Design review of an antibody Fv against HypA

The starting design was an antibody Fv that lay across the N-terminal helix of hydrogenase maturation factor HypA from an Archaeoglobi archaeon, with one chain on each flank. Every structure and binding effect described here was predicted by computer, not measured.

Target sequence: MHEYSVAYQIYETLKNVISEREDVKRVRKVSLEIGELTMINPEQLEFCFRAIISDDELMSSAELEIEMKKAEVECGRCGRIDEPIMGIFICPKCGGTLKISGGRDLIIKSVDLEVES

Starting design: VH: QVQLQQSGAELSKPGASVKMSCKASGYTSRAALMHWIKQRPGQGLEWIGYIFSNIILYEYNQNFKDKATLTADKSSSTAYMELSSLTSEDSAVYYCARGPIYLDYWGQGTTLTVSS VL: DIQLTQSPSSLAVSAGDNVTMSCKSSQSLLLQFFNRNYLAWYQQKPGQSPKLLIYWASTRNSGVPDRFTGSGSGTDFTLTISRVQVEDLAIYYCHQFLSGGTFGGGTKLEIK

This is the structural model for those sequences.
Amino acid sequence: MHEYSVAYQIYETLKNVISEREDVKRVRKVSLEIGELTMINPEQLEFCFRAIISDDELMSSAELEIEMKKAEVECGRCGRIDEPIMGIFICPKCGGTLKISGGRDLIIKSVDLEVES
Amino acid sequence: QVQLQQSGAELSKPGASVKMSCKASGYTSRAALMHWIKQRPGQGLEWIGYIFSNIILYEYNQNFKDKATLTADKSSSTAYMELSSLTSEDSAVYYCARGPIYLDYWGQGTTLTVSS
Amino acid sequence: DIQLTQSPSSLAVSAGDNVTMSCKSSQSLLLQFFNRNYLAWYQQKPGQSPKLLIYWASTRNSGVPDRFTGSGSGTDFTLTISRVQVEDLAIYYCHQFLSGGTFGGGTKLEIK
């Protein structure tokens, strides 16, 4: 399951960052930005992530927040294209080649921690 | 150091079922997947599926979804695999292996012989 | 479904030789946003269980000698063994862990 492998990598990244601190009581929220061209199903990702963190003492109650980000699409002749692309990377206005930028990243935007005083 | 101890060799008849076990011990506090792998004599490794020990998260190789049933008992740190409707094609060594995604710990294998 | 093709299926060399074996995937194993290749290499000595050698295509597992080197990206991967020793007699498998899990057919290494 592709989403499982992605969810595990997110979890490992968080554990590595958190393990450098001794004052973390729990993780409250993890915020992600996920590009649409990653082809990641956010509901499936959350399901996998919740399974992985269920036994982790610091993360088991963490909320996962996912924002999906669109790719930027341009035609060399027509400029920015805001219309949906139906799996064909040909300009709907002129039939020319489209340039696609962004939308391929997964970013851990923020991690909200409860720390001990 | 995680150790995986699998149940002993099995001799079965065609059409029967068999259930084998894989017990994890040692450094086992973290949630991880338990994978099952088939290896026929003189053949390569064939992935059967995995199960998460403390939540119903699982995935099967489509070739095994009507053959194998994976279960787990968190309280005993034991994973199980049941093989049904046995044929001679099921004669193999079966490994359990543990890891979050890549398989860093392996059991010793359970040999199943299905008499023709 | 991701297919892995290993070559050669077998080879025999003398102790001290360098050997190279290939694993090709039907789909890219590179997740660009993590810059990680979801490929591992395992060693199975006669009568033993497989043992993890390399993960993330090129990271040696703890205790693995540095004469074992994993390389490659995307669809083409290589395991290289420098100065092969008699104890390296084994079958070597590649394994993808991007989706489910698929093993290659293995490369059998024999020492003359």
């Amino acid at each position: 399951m592709h989403e499982y492998s992605v969810a595990y990598q997110i979890y490992e990244t968080l554990k590595n960052v958190i393990s450098e601190r001794e004052d973390v009581k729990r993780v409250r929220k993890v915020s992600l930005e996920i590009g649409e061209l990653t082809m990641i199903n956010p509901e499936q990702l959350e399901f996998c992530f919740r399974a992985i963190i269920s036994d982790d003492e610091l993360m088991s109650s963490a909320e996962l927040e996912i924002e999906m980000k669109k790719a930027e699409v341009e035609c060399g002749r027509c400029g920015r294209i805001d219309e949906p692309i139906m799996g064909i990377f040909i300009c709907p206005k002129c039939g020319g080649t489209l340039k696609i930028s962004g939308g391929r990243d997964l970013i851990i935007k923020s991690v909200d921690l409860e720390v001990e005083s | 150091q995680v150790q995986l101890q699998q149940s002993g060799a099995e001799l079965s008849k065609p059409g029967a079922s068999v259930k084998m076990s894989c017990k994890a011990s040692g450094y086992t506090s973290r949630a991880a997947l338990m994978h099952w792998i088939k290896q026929r004599p003189g053949q390569g490794l064939e992935w059967i599926g995995y199960i998460f020990s403390n939540i119903i998260l699982y995935e099967y190789n489509q070739n095994f979804k009507d053959k194998a049933t994976l279960t787990a008992d968190k309280s005993s740190s034991t994973a199980y695999m049941e093989l049904s409707s046995l044929t001679s094609e099921d004669s193999a060594v079966y490994y359990c292996a543990r890891g979050p995604i890549y398989l860093d710990y392996w059991g010793q294998g359970t040999t199943l012989t299905v008499s023709s | 479904d991701i297919q892995l093709t290993q070559s050669p299926s077998s080879l025999a060399v003398s102790a001290g030789d360098n050997v190279t074996m290939s694993c090709k995937s039907s789909q890219s194993l590179l997740l660009q946003f993590f810059n990680r290749n979801y490929l591992a290499w395992y060693q199975q000595k006669p009568g033993q269980s497989p043992k993890l050698l390399i993960y993330w295509a090129s990271t040696r597992n703890s205790g693995v000698p540095d004469r074992f080197t994993g390389s490659g990206s995307g669809t083409d991967f290589t395991l290289t063994i420098s100065r092969v020793q008699v104890e390296d007699l084994a079958i070597y498998y590649c394994h993808q862990f991007l989706s489910g899990g698929t093993f290659g057919g293995g490369t059998k290494l024999e020492i003359k």

Residues are numbered sequentially along each chain. The heavy chain met target Tyr4 and Tyr8 through CDR-H3, while CDR-H2 covered a second helix around Phe47, Ala51 and Ile52. At the edges, heavy-chain Glu59 hydrogen-bonded to the backbone of target Met1, and framework Lys74 formed a salt bridge with target Asp55. Light-chain CDR-L1 laid Phe33 and Phe34 around target Val6, and the CDR-L3 backbone hydrogen-bonded to target Ser5. Each variant was made from the incumbent, the best design up to that point.

Variant 1. The light-chain mutation L31I changed a CDR-L1 leucine that rested against target His2. Versus the incumbent, it was predicted to bind worse and was dropped. No reliable pose emerged, so the new contacts are unknown. Isoleucine branches closer to the backbone than leucine, which may have disturbed the loop that carries Phe33 and Phe34.

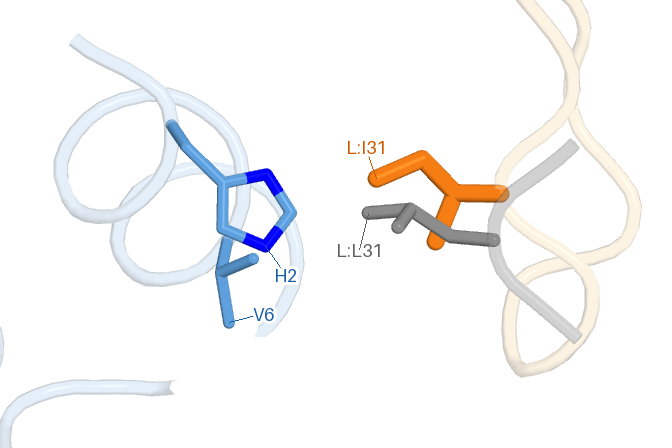
Light-chain L31I beside target His2 and Val6, with the old side chain in gray, the new one in orange and target residues in blue. In every panel, a dashed line is a polar contact in that particular model; the text follows the consensus of the predictions, so the two can differ.

Variant 2. Heavy-chain L57N was paired with light-chain F33Q. Leu57, in CDR-H2, had lain against target Tyr4 and Phe47, and Phe33 against target Val6, Thr38, Ile40 and Leu106. With both applied, the hold on the target was expected to weaken, and the incumbent stayed. The complex could not be modelled with confidence. Each mutation put a polar amide on a largely hydrophobic patch, and either could have been responsible.

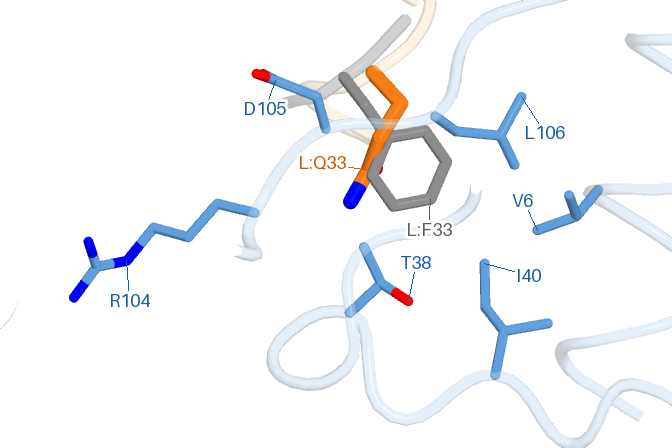
Light-chain F33Q with target Val6, Thr38, Ile40 and Leu106.

Variant 3. Heavy-chain P100S replaced a CDR-H3 proline that touched target Tyr8 and hydrogen-bonded through its backbone to target Tyr4. Predicted binding strength was about level with the incumbent, which was retained. Serine kept both interactions and added a hydrogen bond to Tyr8. The proline ring therefore seemed dispensable, although the extra bond brought no clear benefit.

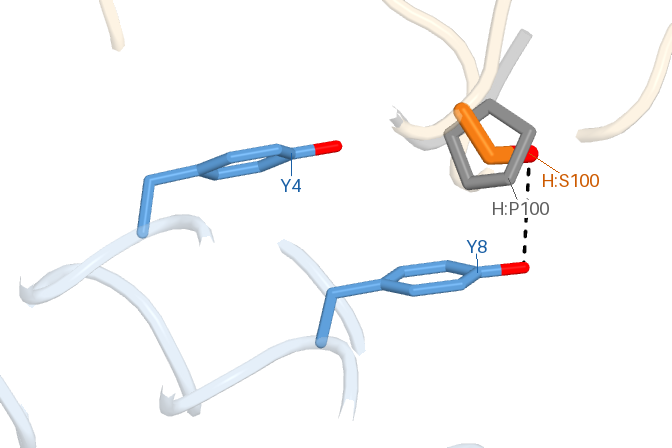
Heavy-chain P100S with target Tyr4 and Tyr8.

Variant 4. Heavy-chain N54R and P100Y were made together. Asn54, in CDR-H2, had hydrogen-bonded to target Asp55, and Pro100 had met target Tyr4 and Tyr8. Following these mutations, the complex showed impaired binding in the prediction, and neither was kept. There was no dependable pose to inspect. Arginine could in principle pair with Asp55, but both replacements were much larger than the originals, and crowding at either site was plausible.

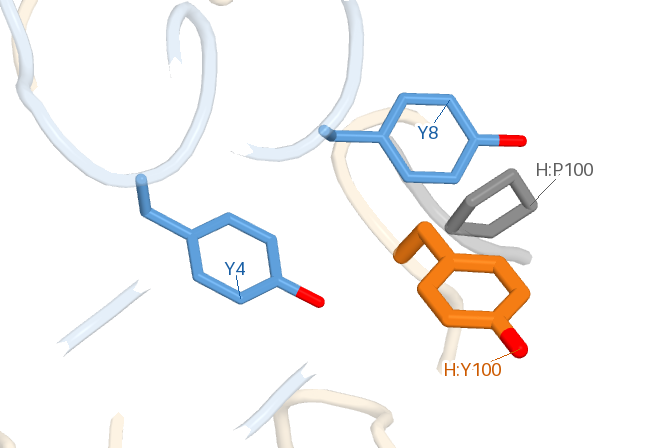
Heavy-chain P100Y with target Tyr4 and Tyr8.

Variant 5. Light-chain F34L removed an aromatic ring that sat on target Val6, Gln9 and Ile10. It probably left the Fv binding about as tightly, by prediction, and the incumbent stood. Leucine only grazed Val6 and Gln9. Heavy-chain Glu59 lost target Met1, and light-chain Phe97 lost its bond to target Ser5. In exchange, light-chain Arg36 and heavy-chain Ile101 reached Gln9, and the backbone of heavy-chain Ala31 bonded to target Tyr4. These gains may have offset the losses.

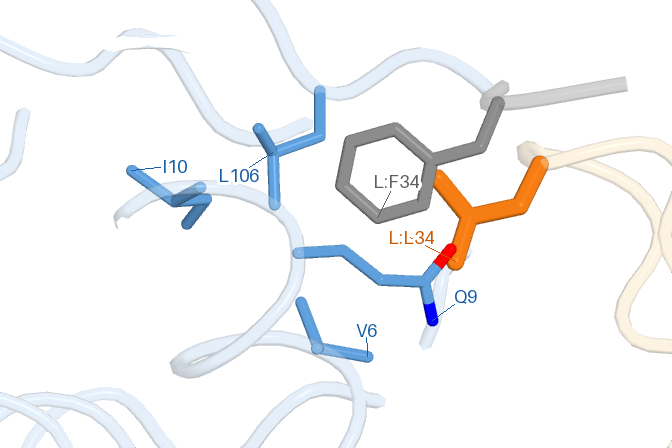
Light-chain F34L with target Val6, Gln9 and Ile10.

Variant 6. Heavy-chain Y50T shortened a CDR-H2 tyrosine that only brushed target Met1 and Tyr4. Against the incumbent, it was computed to bind worse and was set aside. It gave no trustworthy pose, and such marginal contacts did not explain the loss. The ring may have supported neighbouring binder loops.

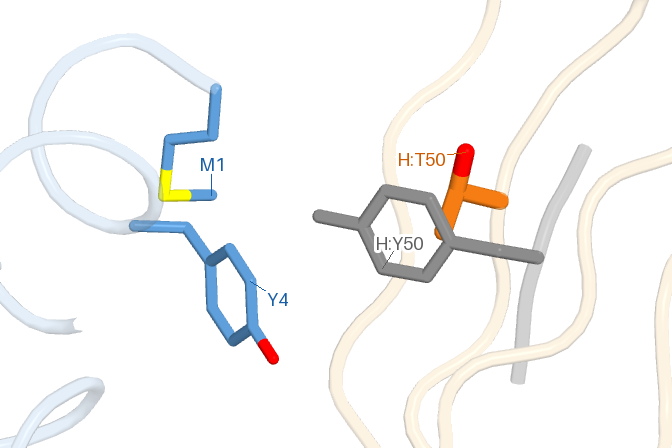
Heavy-chain Y50T with target Met1 and Tyr4.

Variant 7. Heavy-chain A31V was combined with light-chain Y38A. Ala31, in CDR-H1, had scarcely reached target Ile52, while Tyr38, in CDR-L1, had rested on target Ser5. With the pair applied, binding was expected to persist much as before, and the incumbent remained. Valine made firmer contact with Ile52, but Ala38 had no lasting contact, and light-chain Leu98 lost target His2. A gain may have cancelled a loss, or both mutations may have mattered little.

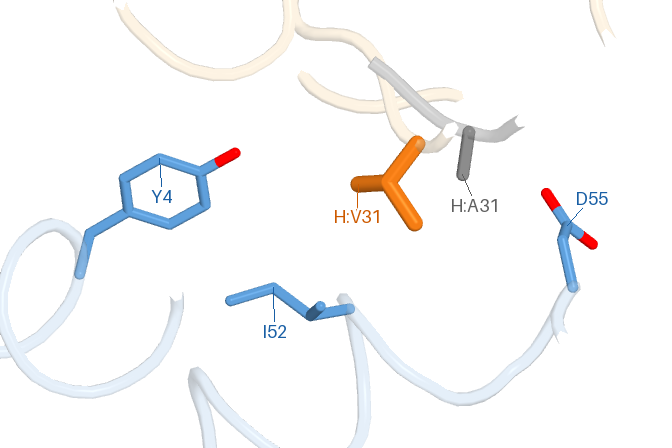
Heavy-chain A31V with target Tyr4, Ile52 and Asp55.

Variant 8. Light-chain W56S replaced a CDR-L2 tryptophan that just skimmed target Gln9. Computed binding strength seemed level with the incumbent, so the mutation was not adopted. Serine made no consistent target contact, while light-chain Leu31 picked up target Val6. The large ring apparently contributed little in this design.

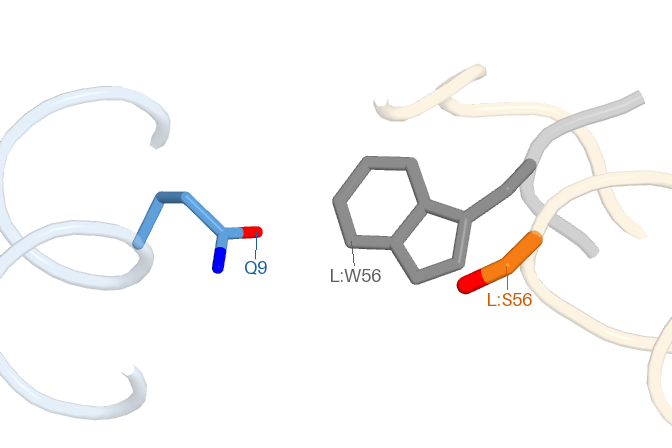
Light-chain W56S with target Gln9.

Variant 9. Heavy-chain A31P returned to the alanine at the fringe of target Ile52. Following this mutation, the modelled complex showed improved binding, and the variant became the incumbent. Proline lay against both Ile52 and target Tyr11. Its compact nonpolar ring probably suited the space between the two helices, and its restricted backbone may also have steadied CDR-H1.

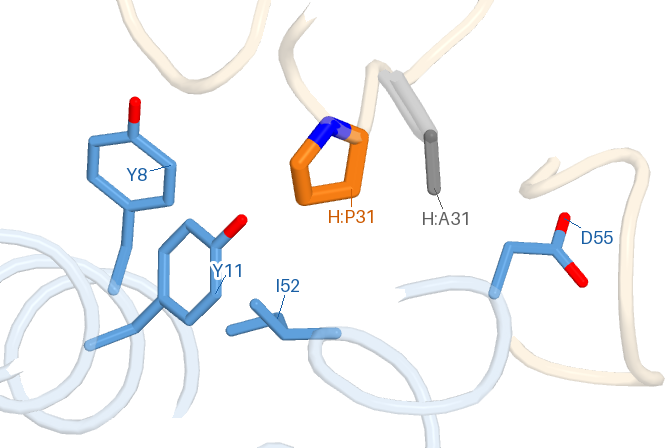
Heavy-chain A31P with target Tyr8, Tyr11 and Ile52.

Variant 10. Heavy-chain P31I came with light-chain F33Y. Pro31 had touched target Tyr11 and Ile52, and Phe33 had covered target Val6, Thr38, Ile40, Asp105 and Leu106. The prediction was that the pair probably left the Fv binding less tightly, so it was discarded. Isoleucine kept the proline's contacts and added target Tyr8. Tyrosine hydrogen-bonded to target His2 but lost Asp105, and the salt bridge to target Glu12 passed from heavy-chain Arg30 to light-chain Arg36. Lost rigidity or an awkwardly placed hydroxyl could have outweighed the new contacts, but the two effects could not be separated.

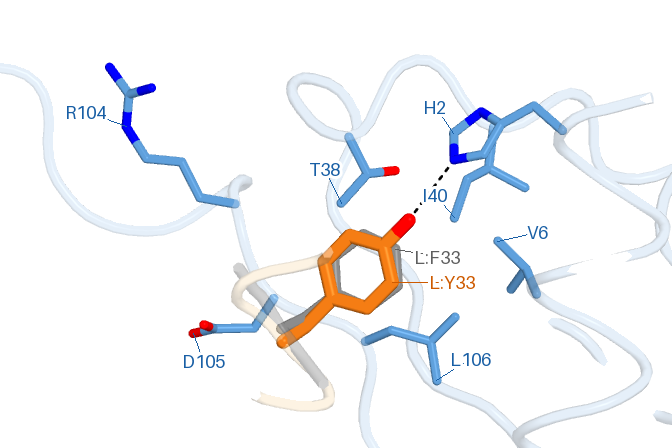
Light-chain F33Y with target His2, Val6, Thr38, Ile40, Asp105 and Leu106.

Variant 11. Light-chain F34M altered the phenylalanine that now contacted target Val6, Gln9 and Leu106. Relative to the incumbent, it was predicted to bind worse and was not kept. Methionine retained only Gln9. Light-chain Leu98 traded its bond to target Ser5 for a backbone bond to target His2, and heavy-chain Leu57 lost target Ala51. Reduced hydrophobic cover was a likely cost, though leucine had given up cover without penalty in the starting design, perhaps because other contacts compensated better there.

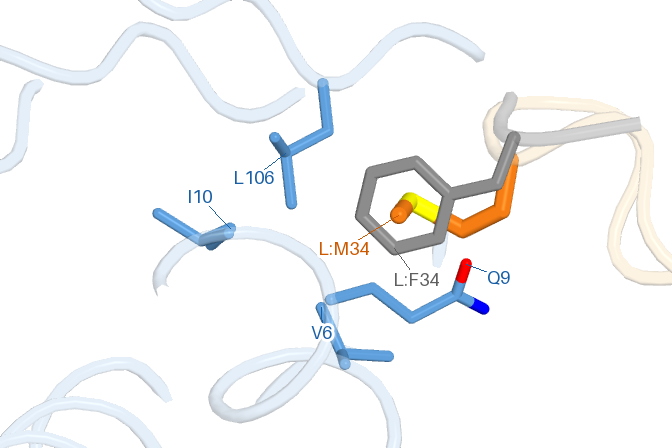
Light-chain F34M with target Val6, Gln9, Ile10 and Leu106.

Variant 12. Heavy-chain P100N and I101L changed adjacent CDR-H3 residues. Both had touched target Tyr8, and the Pro100 backbone had bonded to target Tyr4. With both applied, binding was expected to strengthen, and this variant took over as the incumbent. Asparagine preserved the proline's interactions and hydrogen-bonded to Tyr8, while leucine reached target Ser5 as well as Tyr8. Heavy-chain Pro31 lost target Tyr11. The pair plausibly fitted the helix more closely. Neither mutation was tested alone, and serine had made a bond to Tyr8 without a clear gain.

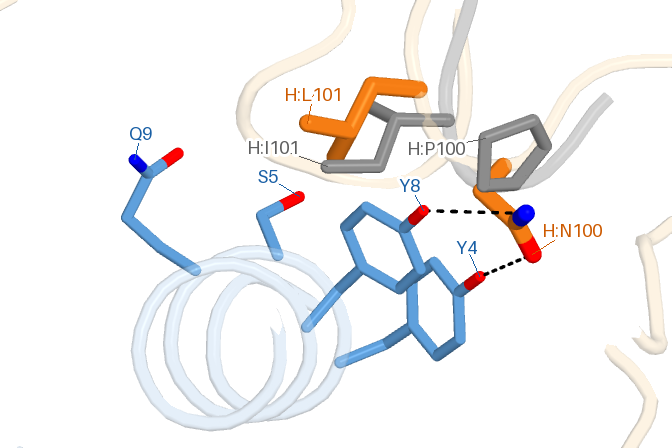
Heavy-chain P100N and I101L with target Tyr4, Ser5, Tyr8 and Gln9.

Variant 13. Light-chain L31D and F34L both fell in CDR-L1. Leu31 was by now only lightly touching target Val6, while Phe34 lay on target Val6, Gln9 and Leu106. Predicted binding strength was far lower than for the incumbent, and the variant was rejected. No convincing pose was found. Because F34L alone had been tolerated, suspicion fell on placing a charged aspartate near a hydrophobic patch. That earlier test used a different background, however, so a joint effect remained possible.

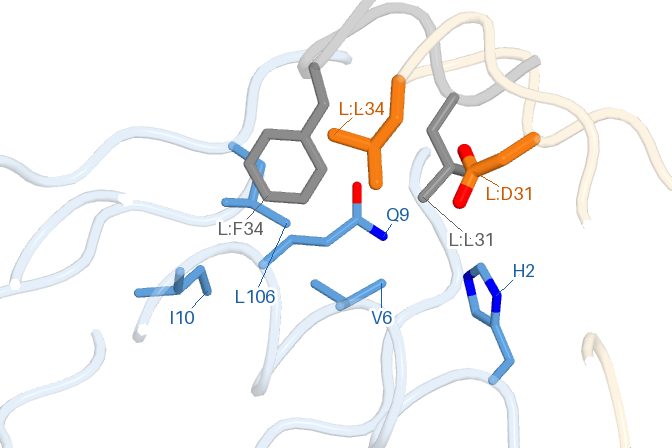
Light-chain L31D and F34L with target His2, Val6, Gln9, Ile10 and Leu106.

Variant 14. Light-chain F33L substituted a smaller hydrophobic residue for the ring spanning target Val6, Thr38, Ile40, Asp105 and Leu106. Following the mutation, modelled binding was severely impaired, and the incumbent was retained. Leucine held only Leu106, which neighbouring light-chain Phe34 no longer reached. Hydrophobicity alone was evidently insufficient, and the pocket appeared to need the breadth of the phenyl ring.

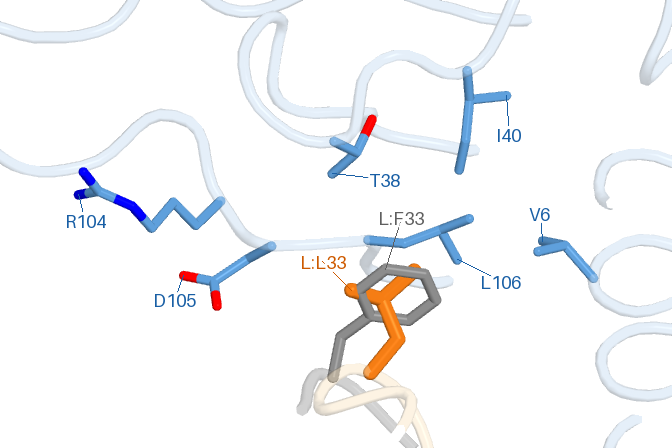
Light-chain F33L with target Val6, Thr38, Ile40, Asp105 and Leu106.

Variant 15. Heavy-chain F52M replaced a CDR-H2 ring that leaned on target Ala51 and Ile52. According to the prediction, it probably left the Fv binding more tightly, and it became the incumbent. Methionine kept both contacts. Heavy-chain Pro31 regained target Tyr11, and heavy-chain Ile56 took over Ala51 from Leu57. A slimmer, flexible side chain may have let the surrounding loops settle against the target.

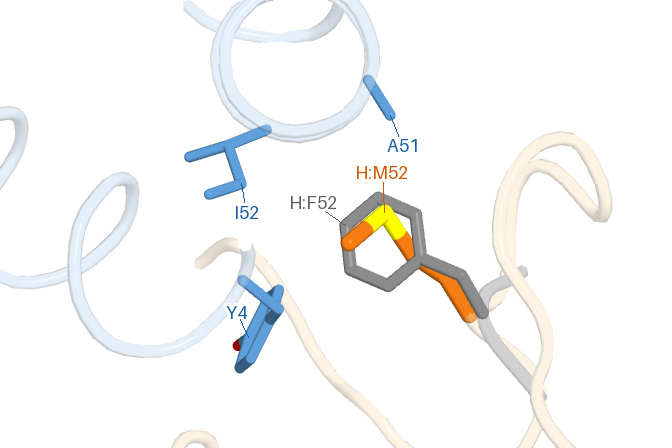
Heavy-chain F52M with target Tyr4, Ala51 and Ile52.

Variant 15 was the best design overall. It carried heavy-chain A31P, F52M, P100N and I101L, with the light chain unchanged. It was predicted to bind far better than the start, although confidence in the modelled interface was only moderate.

Final design: VH: QVQLQQSGAELSKPGASVKMSCKASGYTSRPALMHWIKQRPGQGLEWIGYIMSNIILYEYNQNFKDKATLTADKSSSTAYMELSSLTSEDSAVYYCARGNLYLDYWGQGTTLTVSS VL: DIQLTQSPSSLAVSAGDNVTMSCKSSQSLLLQFFNRNYLAWYQQKPGQSPKLLIYWASTRNSGVPDRFTGSGSGTDFTLTISRVQVEDLAIYYCHQFLSGGTFGGGTKLEIK

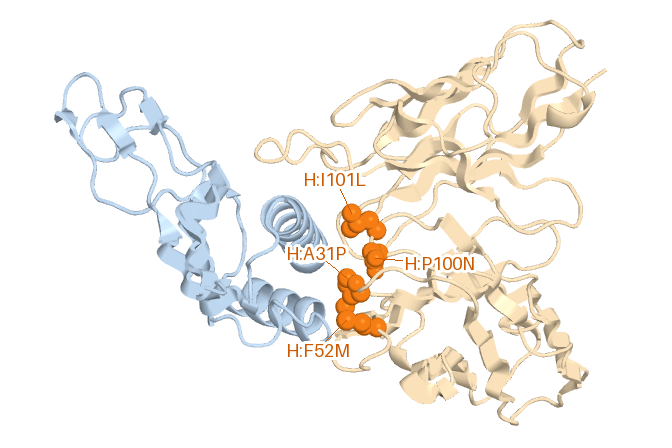
The whole final complex, with the target in pale blue, the binder in pale orange and side chains that differ from the start as orange spheres.

The predictions favored shaped hydrophobic contact on both flanks of the target's first helix. On the light chain, that meant Phe33 in the pocket around target Val6, Ile40 and Leu106, with Phe34 beside it as the safer choice and leucine at 31. On the heavy chain, they favored Pro31 against target Tyr11 and Ile52, Met52 over target Ala51 and Ile52, and Asn100 with Leu101 along target Tyr8. Heavy-chain Tyr50 was worth keeping despite its slight contact, whereas light-chain Trp56 looked replaceable. The final model also retained heavy-chain Leu57 on target Tyr4 and Phe47, binder backbone bonds to target Tyr4 and Ser5, and the salt bridge from heavy-chain Lys74 to target Asp55.

The clearest thing to avoid was shrinking light-chain Phe33 to leucine, with light-chain Ile31 and Met34 also disfavored. Polar or charged residues at light-chain 31 and 33 or heavy-chain 57, and bulky ones at heavy-chain 54 and 100, were suspect, though they were tested only in pairs. An added hydrogen bond was not by itself a sign of better predicted binding.